Mutating a minibinder against 5-formyltetrahydrofolate cyclo-ligase

The starting design was a three-helix, 70-residue minibinder, modelled with its first helix lying against 5-formyltetrahydrofolate cyclo-ligase from Bacillaceae.

Starting design: MRLTPEERKAARAASKAAFEEFLYRIPPEHREALLEDFEEFKREQPELWTEDIADLARTLQAKIERRRRR

Target: MVTKRDIRDEVSGKLESMSDEEWRGWSKEIAKHLISSSLWKRAEVLALTISRGKEVDTYFLIETAWKQGKKVVVPRTNFKNREMAFYELTSFDQLEDGPYNLKEPNLRRCSAIDPKKIELVIVPGLAFDKNGSRLGFGGGFYDRFLPQTKAQRIALAFPCQIVPLVPTEPHDCLIDHIINPDGFLS

Predicted structure:
């Protein structure tokens, strides 16, 4: 039986093996498809993660959103209660190092936003399937957050992150659109 | 003061969620620091150390070993 752990381990290994050139090129293609979409063009308040390692690059997306006059909000997690809140980011200088050099908004410099104002959410994950199921990193933070907003849920995925089937549980949230380097999958 | 059974269950679930999120999200160069945090957690809070968390620590150790052999 293929478990969530098995898929996480397999996909994380494939991501780690991806070359910097592939990472950069595929991230650019994914960004092109997103930025040219009507979903992106209509949205004025966007939630994105701060990418790290071999995650799909979000730095260019954030800069583009700022140049277009859009509001960018980014997450900060509270591990004690397994909750997540989003804060407006207007400059990368407002980030501080969290655990293991994960970047988070500095609460002294950033204002929280009402989740209902978010129009588009880039939802991170390790793997996705064509039905819109998402395999996250294991903390369940986005599954707890997403019901608080009506935002369109977009996943950005490299080819190795698309799997035949993601095992799901009753409270797992679905993704509305998946974008890979070739375009919108659904 | 002792945790209630419900508080202990919640603390175990929160601890597992945090460790799993970090295990799969952090860049590979930070895995050894995370392993030290697993070991410290086991020493400092043994009542919250579960087989689920032990399995995560073993997965982390395996990832560190595979990277060293590359």
């Amino acid at each position: 039986m293929v478990t969530k752990r098995d898929i996480r381990d397999e996909v994380s290994g494939k991501l780690e093996s991806m070359s910097d050139e592939e990472w950069r090129g595929w991230s650019k293609e994914i960004a092109k498809h997103l930025i040219s979409s009507s979903l992106w063009k209509r949205a004025e308040v966007l939630a994105l993660t701060i990418s790290r390692g071999k995650e799909v690059d979000t730095y260019f997306l954030i800069e583009t959103a700022w140049k277009q006059g859009k509001k960018v909000v980014v997450p900060r997690t509270n591990f004690k209660n397994r909750e997540m809140a989003f804060y407006e980011l207007t400059s990368f200088d407002q980030l501080e190092d969290g655990p293991y050099n994960l970047k988070e908004p500095n609460l002294r410099r950033c204002s929280a936003i009402d989740p209902k104002k978010i129009e588009l959410v880039i939802v991170p994950g390790l793997a996705f399937d064509k039905n819109g199921s998402r395999l996250g990193f294991g903390g369940g933070f986005y599954d707890r957050f997403l019901p608080q907003t009506k935002a369109q849920r977009i996943a950005l995925a490299f080819p190795c992150q698309i799997v035949p089937l993601v095992p799901t549980e009753p409270h797992d949230c679905l993704i509305d659109h998946i974008i890979n380097p070739d375009g919108f999958l659904s | 003061m002792r945790l209630t059974p419900e508080e202990r269950k919640a603390a175990r679930a929160a601890s597992k969620a945090a460790f799993e999120e970090f295990l799969y999200r952090i860049p590979p160069e930070h895995r050894e620091a995370l392993l030290e945090d697993f070991e410290e957690f086991k020493r400092e809070q043994p009542e919250l150390w579960t087989e689920d968390i032990a399995d995560l620590a073993r997965t982390l150790q395996a990832k560190i070993e595979r990277r060293r052999r590359r």

Helix 1 met the target's Phe79, Phe137 and Phe141, along with nearby glycines and charged residues. Helix 2 lay against target Tyr100 and Glu16, while helix 3 reached target Asp9, Ser12 and Glu16. All structures and binding effects here were computed, so they are plausible estimates rather than measurements.

1. The first step changed binder glutamate 20 to serine and glutamate 21 to tyrosine. Glu20 had formed salt bridges with target Arg5 and Arg8 and touched Gly138; Glu21 had rested against target Phe137, Gly139 and Phe141, hydrogen bonding to the Gly139 backbone. With both mutations, the complex was predicted to be more stable, and this became the current lead. Ser20 hydrogen bonded to the target's Phe137 backbone, Tyr21 sat among target Phe79, Phe137 and Phe141, and the backbone of binder Asp55 gained a hydrogen bond to target Arg5. A ring plausibly suited this aromatic patch, but this step alone could not apportion the credit.

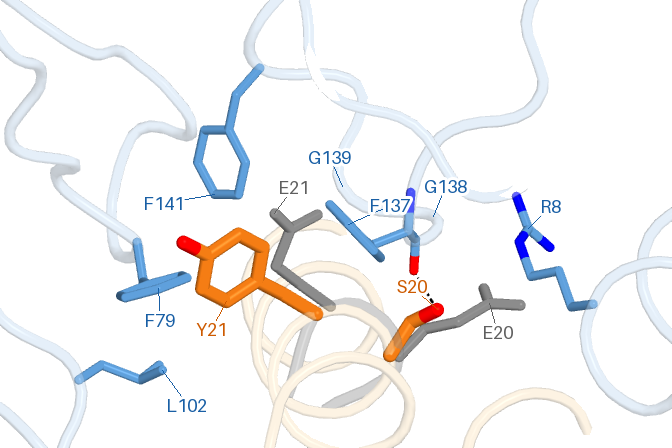
Glutamate 20 to serine and glutamate 21 to tyrosine, with old side chains gray, new ones orange, and target residues including Arg8, Phe79, Phe137 and Phe141 blue. The close-ups each come from a single predicted structure, whose polar contacts are dashed; the description keeps to bonds found in a majority of the models.

2. Binder lysine 42 to arginine altered a helix 2 residue with no lasting target contact. Given this mutation, the binder was expected to bind better, and it became the current lead. Arg42 made no lasting contact either, and binder Asp55 lost its backbone hydrogen bond to target Arg5, so the contacts did not explain the gain.

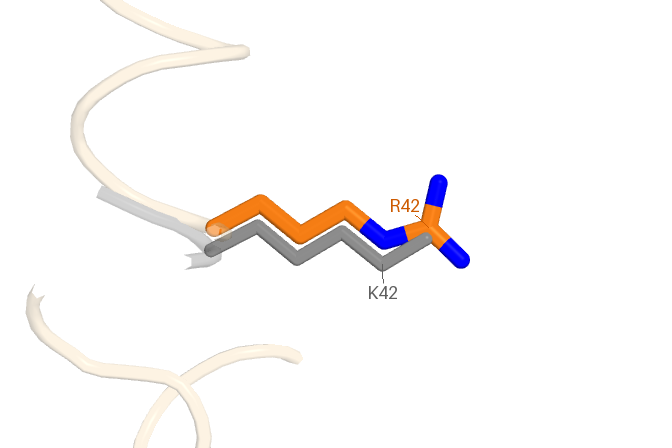
Lysine 42 to arginine, with no target residue near enough to draw.

3. This step combined binder tyrosine 21 to glutamate with proline 27 to glycine. Tyr21 had occupied the target's phenylalanine patch, while Pro27, in a loop, had grazed target Arg52 and Tyr100. The computed verdict was a large loss, and the pair was dropped. The binder could not be placed reliably, leaving no contacts to interpret and neither mutation individually to blame.

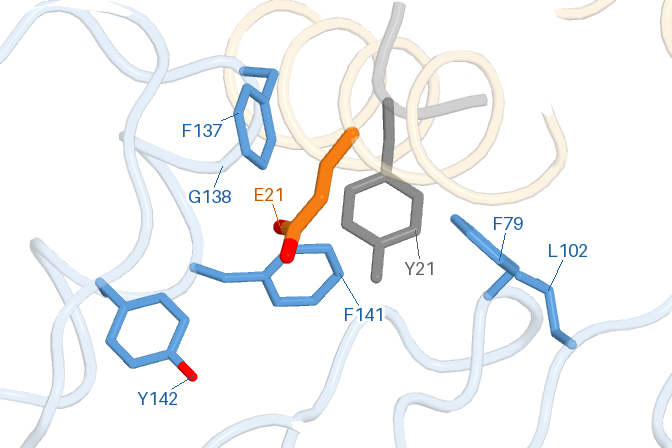
Tyrosine 21 to glutamate, near target Phe79, Phe137, Phe141 and Tyr142.

4. Binder phenylalanine 38 to methionine replaced a helix 2 side chain that had no persistent hold on the target. Predicted affinity stayed about level, and the current lead stood. Met38 did not engage the target either, so exchanging these hydrophobic residues probably mattered little to the interface.

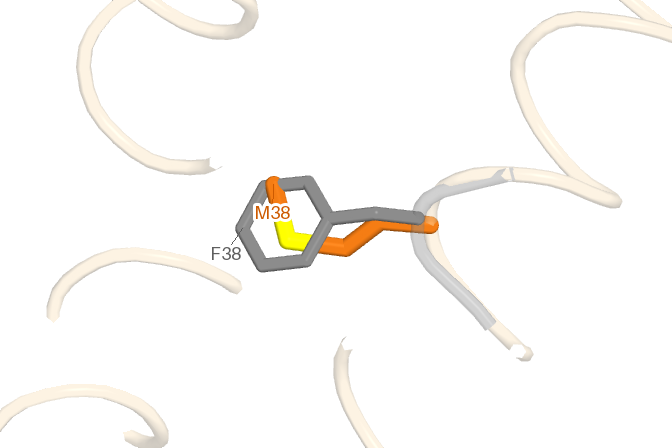
Phenylalanine 38 to methionine, with no target residue close enough to show.

5. Binder tyrosine 21 to phenylalanine came with arginine 31 to histidine. Tyr21 had touched the target's phenylalanines, and Arg31, in helix 2, had formed a salt bridge with target Glu16. The variant showed essentially unchanged binding in the prediction and was not kept. Phe21 retained the aromatic contacts, suggesting that the hydroxyl was dispensable. His31 only brushed Glu16, but binder Lys63 now paired with that glutamate and binder His30 hydrogen bonded to the target's Tyr100 backbone, perhaps compensating.

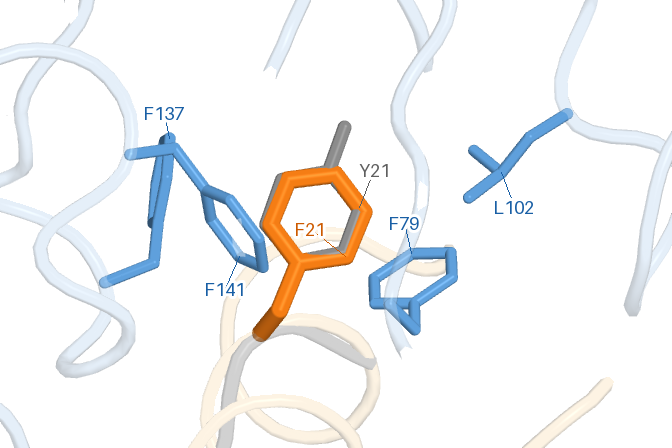
Tyrosine 21 to phenylalanine, among target Phe79, Leu102, Phe137 and Phe141.

6. Binder tyrosine 21 to glutamate was next made alone, at the site touching target Phe79, Phe137 and Phe141. The modelled complex was less stable, so Tyr21 stayed. Glu21 reached the same rings and hydrogen bonded to the target's Gly139 backbone, but that bond probably could not repay the cost of putting a charge in nonpolar surroundings.

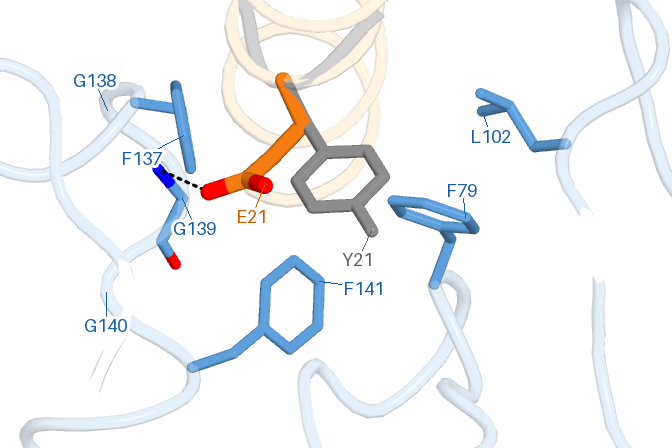
Tyrosine 21 to glutamate, beside target Phe79, Phe137, Gly139 and Phe141.

7. Binder tyrosine 21 to serine exchanged the ring in that same patch for a small polar group. This binder was predicted to bind worse and was set aside. Ser21 touched only target Phe79. Being uncharged was apparently not enough: the position seemed to need a broad nonpolar surface too.

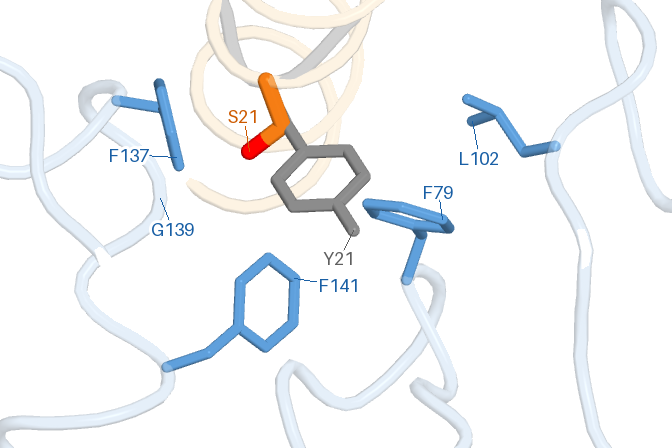
Tyrosine 21 to serine, with target Phe79, Phe137 and Phe141.

8. Binder serine 20 to alanine changed the helix 1 residue that hydrogen bonded to the target's Phe137 backbone and lay against Gly138. The predicted result was a large loss, and Ser20 was retained. Ala20 still touched Gly138 but had no hydroxyl to make the bond. Since the side chains are similar in size, that missing bond was the likely cause.

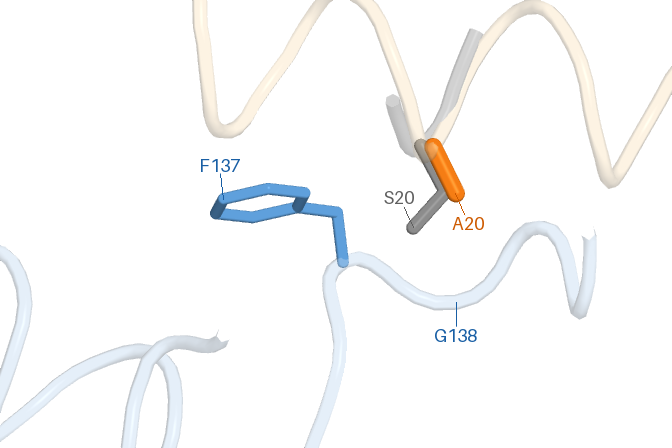
Serine 20 to alanine, next to target Phe137 and Gly138.

9. Binder serine 20 to glutamate put the starting residue back at this contact with the target's backbone. Computed affinity decreased, and the current lead held. Glu20 touched target Gly138 and formed a salt bridge with Arg8, but lacked the bond to Phe137. The salt bridge may have been partial compensation, which would explain why glutamate cost less than alanine.

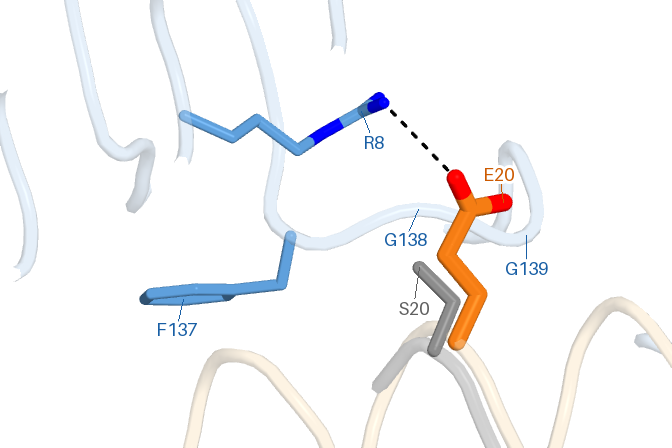
Serine 20 to glutamate, with target Arg8, Phe137, Gly138 and Gly139.

10. Binder alanine 18 to leucine enlarged a helix 1 residue resting against target Phe79. The variant showed reduced predicted binding and was discarded. Leu18 touched Phe79 and found no new partner, so its extra bulk may have fitted poorly where a methyl group sufficed.

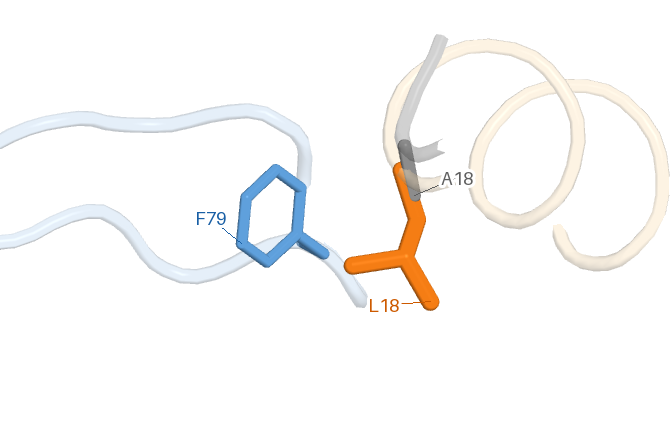
Alanine 18 to leucine, beside target Phe79.

11. Binder aspartate 55 to glutamate lengthened a helix 3 residue in marginal contact with target Arg5. The complex was expected to be about as stable as before, and the aspartate stayed. The glutamate also just skimmed Arg5, so the same charge with a longer reach apparently added nothing.

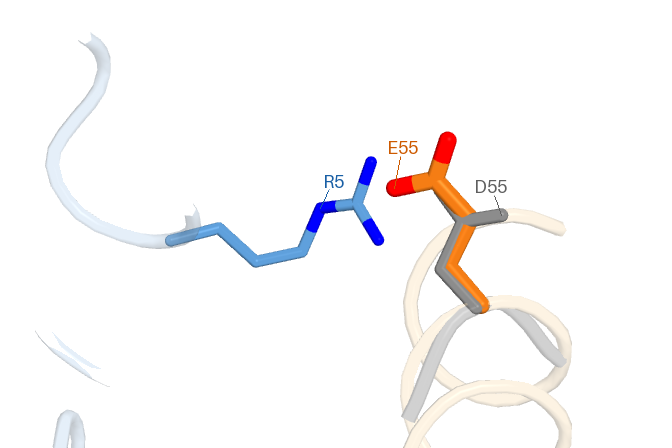
Binder aspartate 55 to glutamate, near target Arg5.

12. Binder proline 28 to arginine changed a residue at the start of helix 2 that leaned on target Glu16. Given arginine, the binder was predicted to bind worse, and Pro28 remained. Despite the opposite charges, Arg28 scarcely met Glu16, and binder Arg67 lost its salt bridge to that residue. The added charge may have disturbed an existing pairing, or proline may have helped shape the helix start.

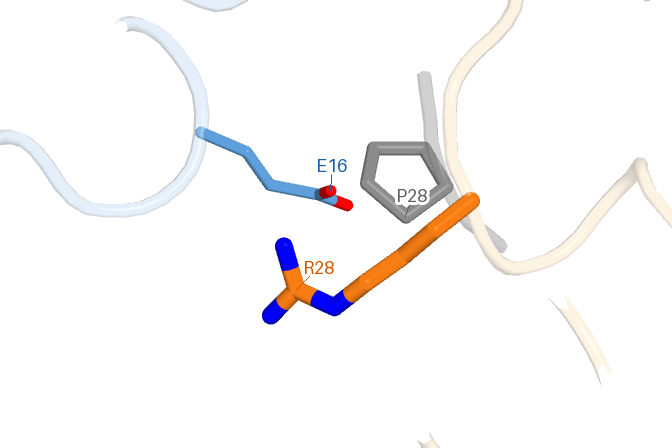
Proline 28 to arginine, near target Glu16.

13. Binder serine 15 to alanine accompanied tyrosine 21 to glutamate, both in helix 1. Ser15 had no regular target partner, whereas Tyr21 lay in the aromatic patch. The computed call was a loss, and neither mutation was kept. Ala15 remained unengaged, and Glu21 made the contacts seen in step 6. Binder Arg25 lost a hydrogen bond to the target's Ile50 backbone and came against the like-charged target Arg52. Glutamate alone had already been unfavorable, making it the likelier cause.

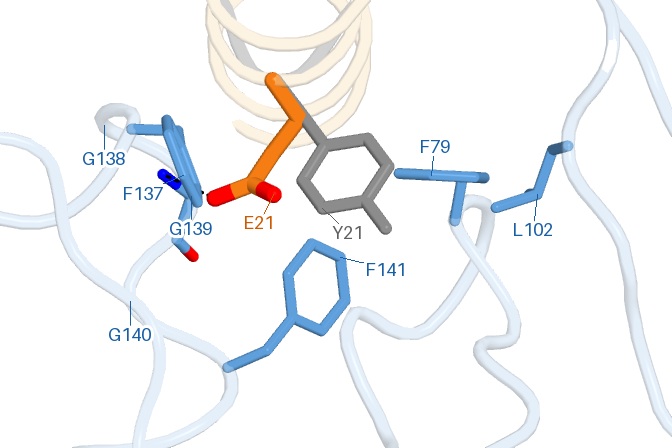
Tyrosine 21 to glutamate, with target Phe79, Leu102, Phe137, Gly139 and Phe141.

14. Binder proline 27 to glycine was made alone, in the loop that lightly touched target Arg52 and Tyr100. Predicted affinity increased, and this became the current lead. Gly27 merely grazed Arg52, but the backbone of binder Arg25 gained a hydrogen bond to that arginine, and binder His30 gained one to the target's Tyr100 backbone. A freer loop probably let these neighbors settle. The same mutation was part of the large loss in step 3, so flexibility may have helped only while Tyr21 anchored the binder.

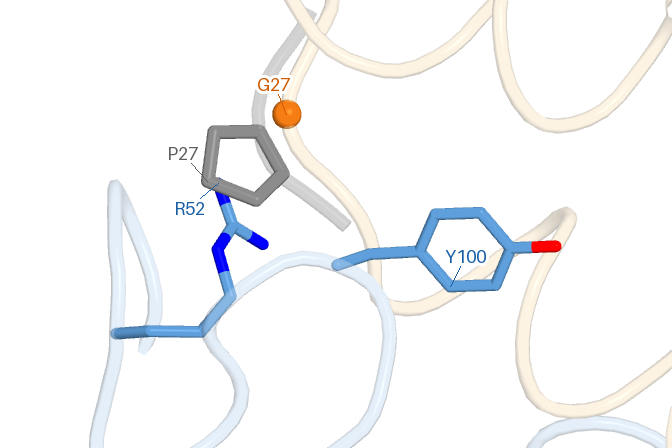
Proline 27 to glycine, near target Arg52 and Tyr100.

15. Binder glycine 27 to tyrosine added a ring at the loop position that brushed target Arg52. The variant showed weaker modelled binding, and Gly27 stayed. Tyr27 lay against target Arg52 and Gly53. Binder His30 traded its bond to the Tyr100 backbone for one to target Asn101 and lost its packing against Asn101, while binder Ala33 lost contact with target Tyr100. The ring apparently gained its contacts at the expense of helix 2.

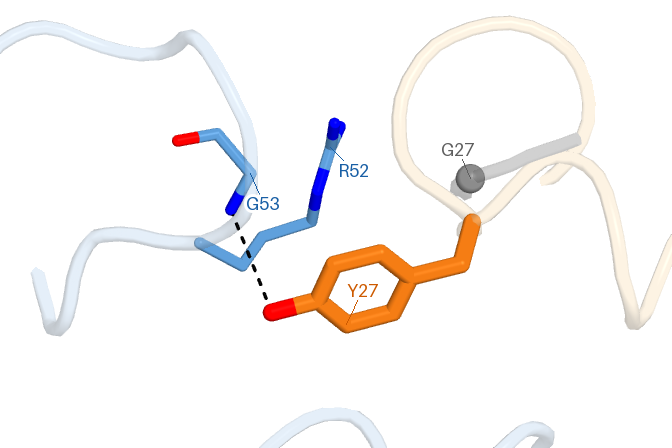
Glycine 27 to tyrosine, beside target Arg52 and Gly53.

The best design overall came from step 14. It carried glutamate 20 to serine, glutamate 21 to tyrosine, proline 27 to glycine and lysine 42 to arginine. It was predicted to bind far better than the starting design, with a confidently modelled interface.

Final design: MRLTPEERKAARAASKAAFSYFLYRIGPEHREALLEDFEEFRREQPELWTEDIADLARTLQAKIERRRRR

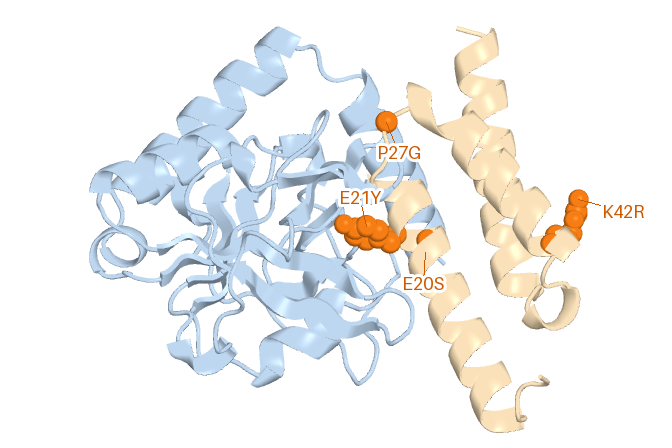
The whole final complex, with the target pale blue, the binder pale orange, and side chains that differ from the start as orange spheres.

The predictions favored a binder anchored by helix 1, with serine at position 20 to hydrogen bond to the target's Phe137 backbone and an aromatic ring at 21 among target Phe79, Phe137 and Phe141. Tyrosine served there, and phenylalanine appeared to as well, though it was tried only with another mutation. They also favored small alanine at 18, flexible glycine at 27 when Tyr21 was present, proline at 28 and, for unexplained reasons, arginine at 42.

Around that core, binder Phe22, Ile26, His30, Ala33, Leu34 and Asp37 surrounded target Tyr100. Binder Tyr24 hydrogen bonded to target Asp9, binder Arg25 paired with target Glu55, and binder Arg31 and Arg67 paired with target Glu16, although none of these binder residues was mutated alone. The predictions argued against losing the hydroxyl at binder position 20, putting an acidic or small polar residue at 21, and adding bulk at 18, 27 or 28.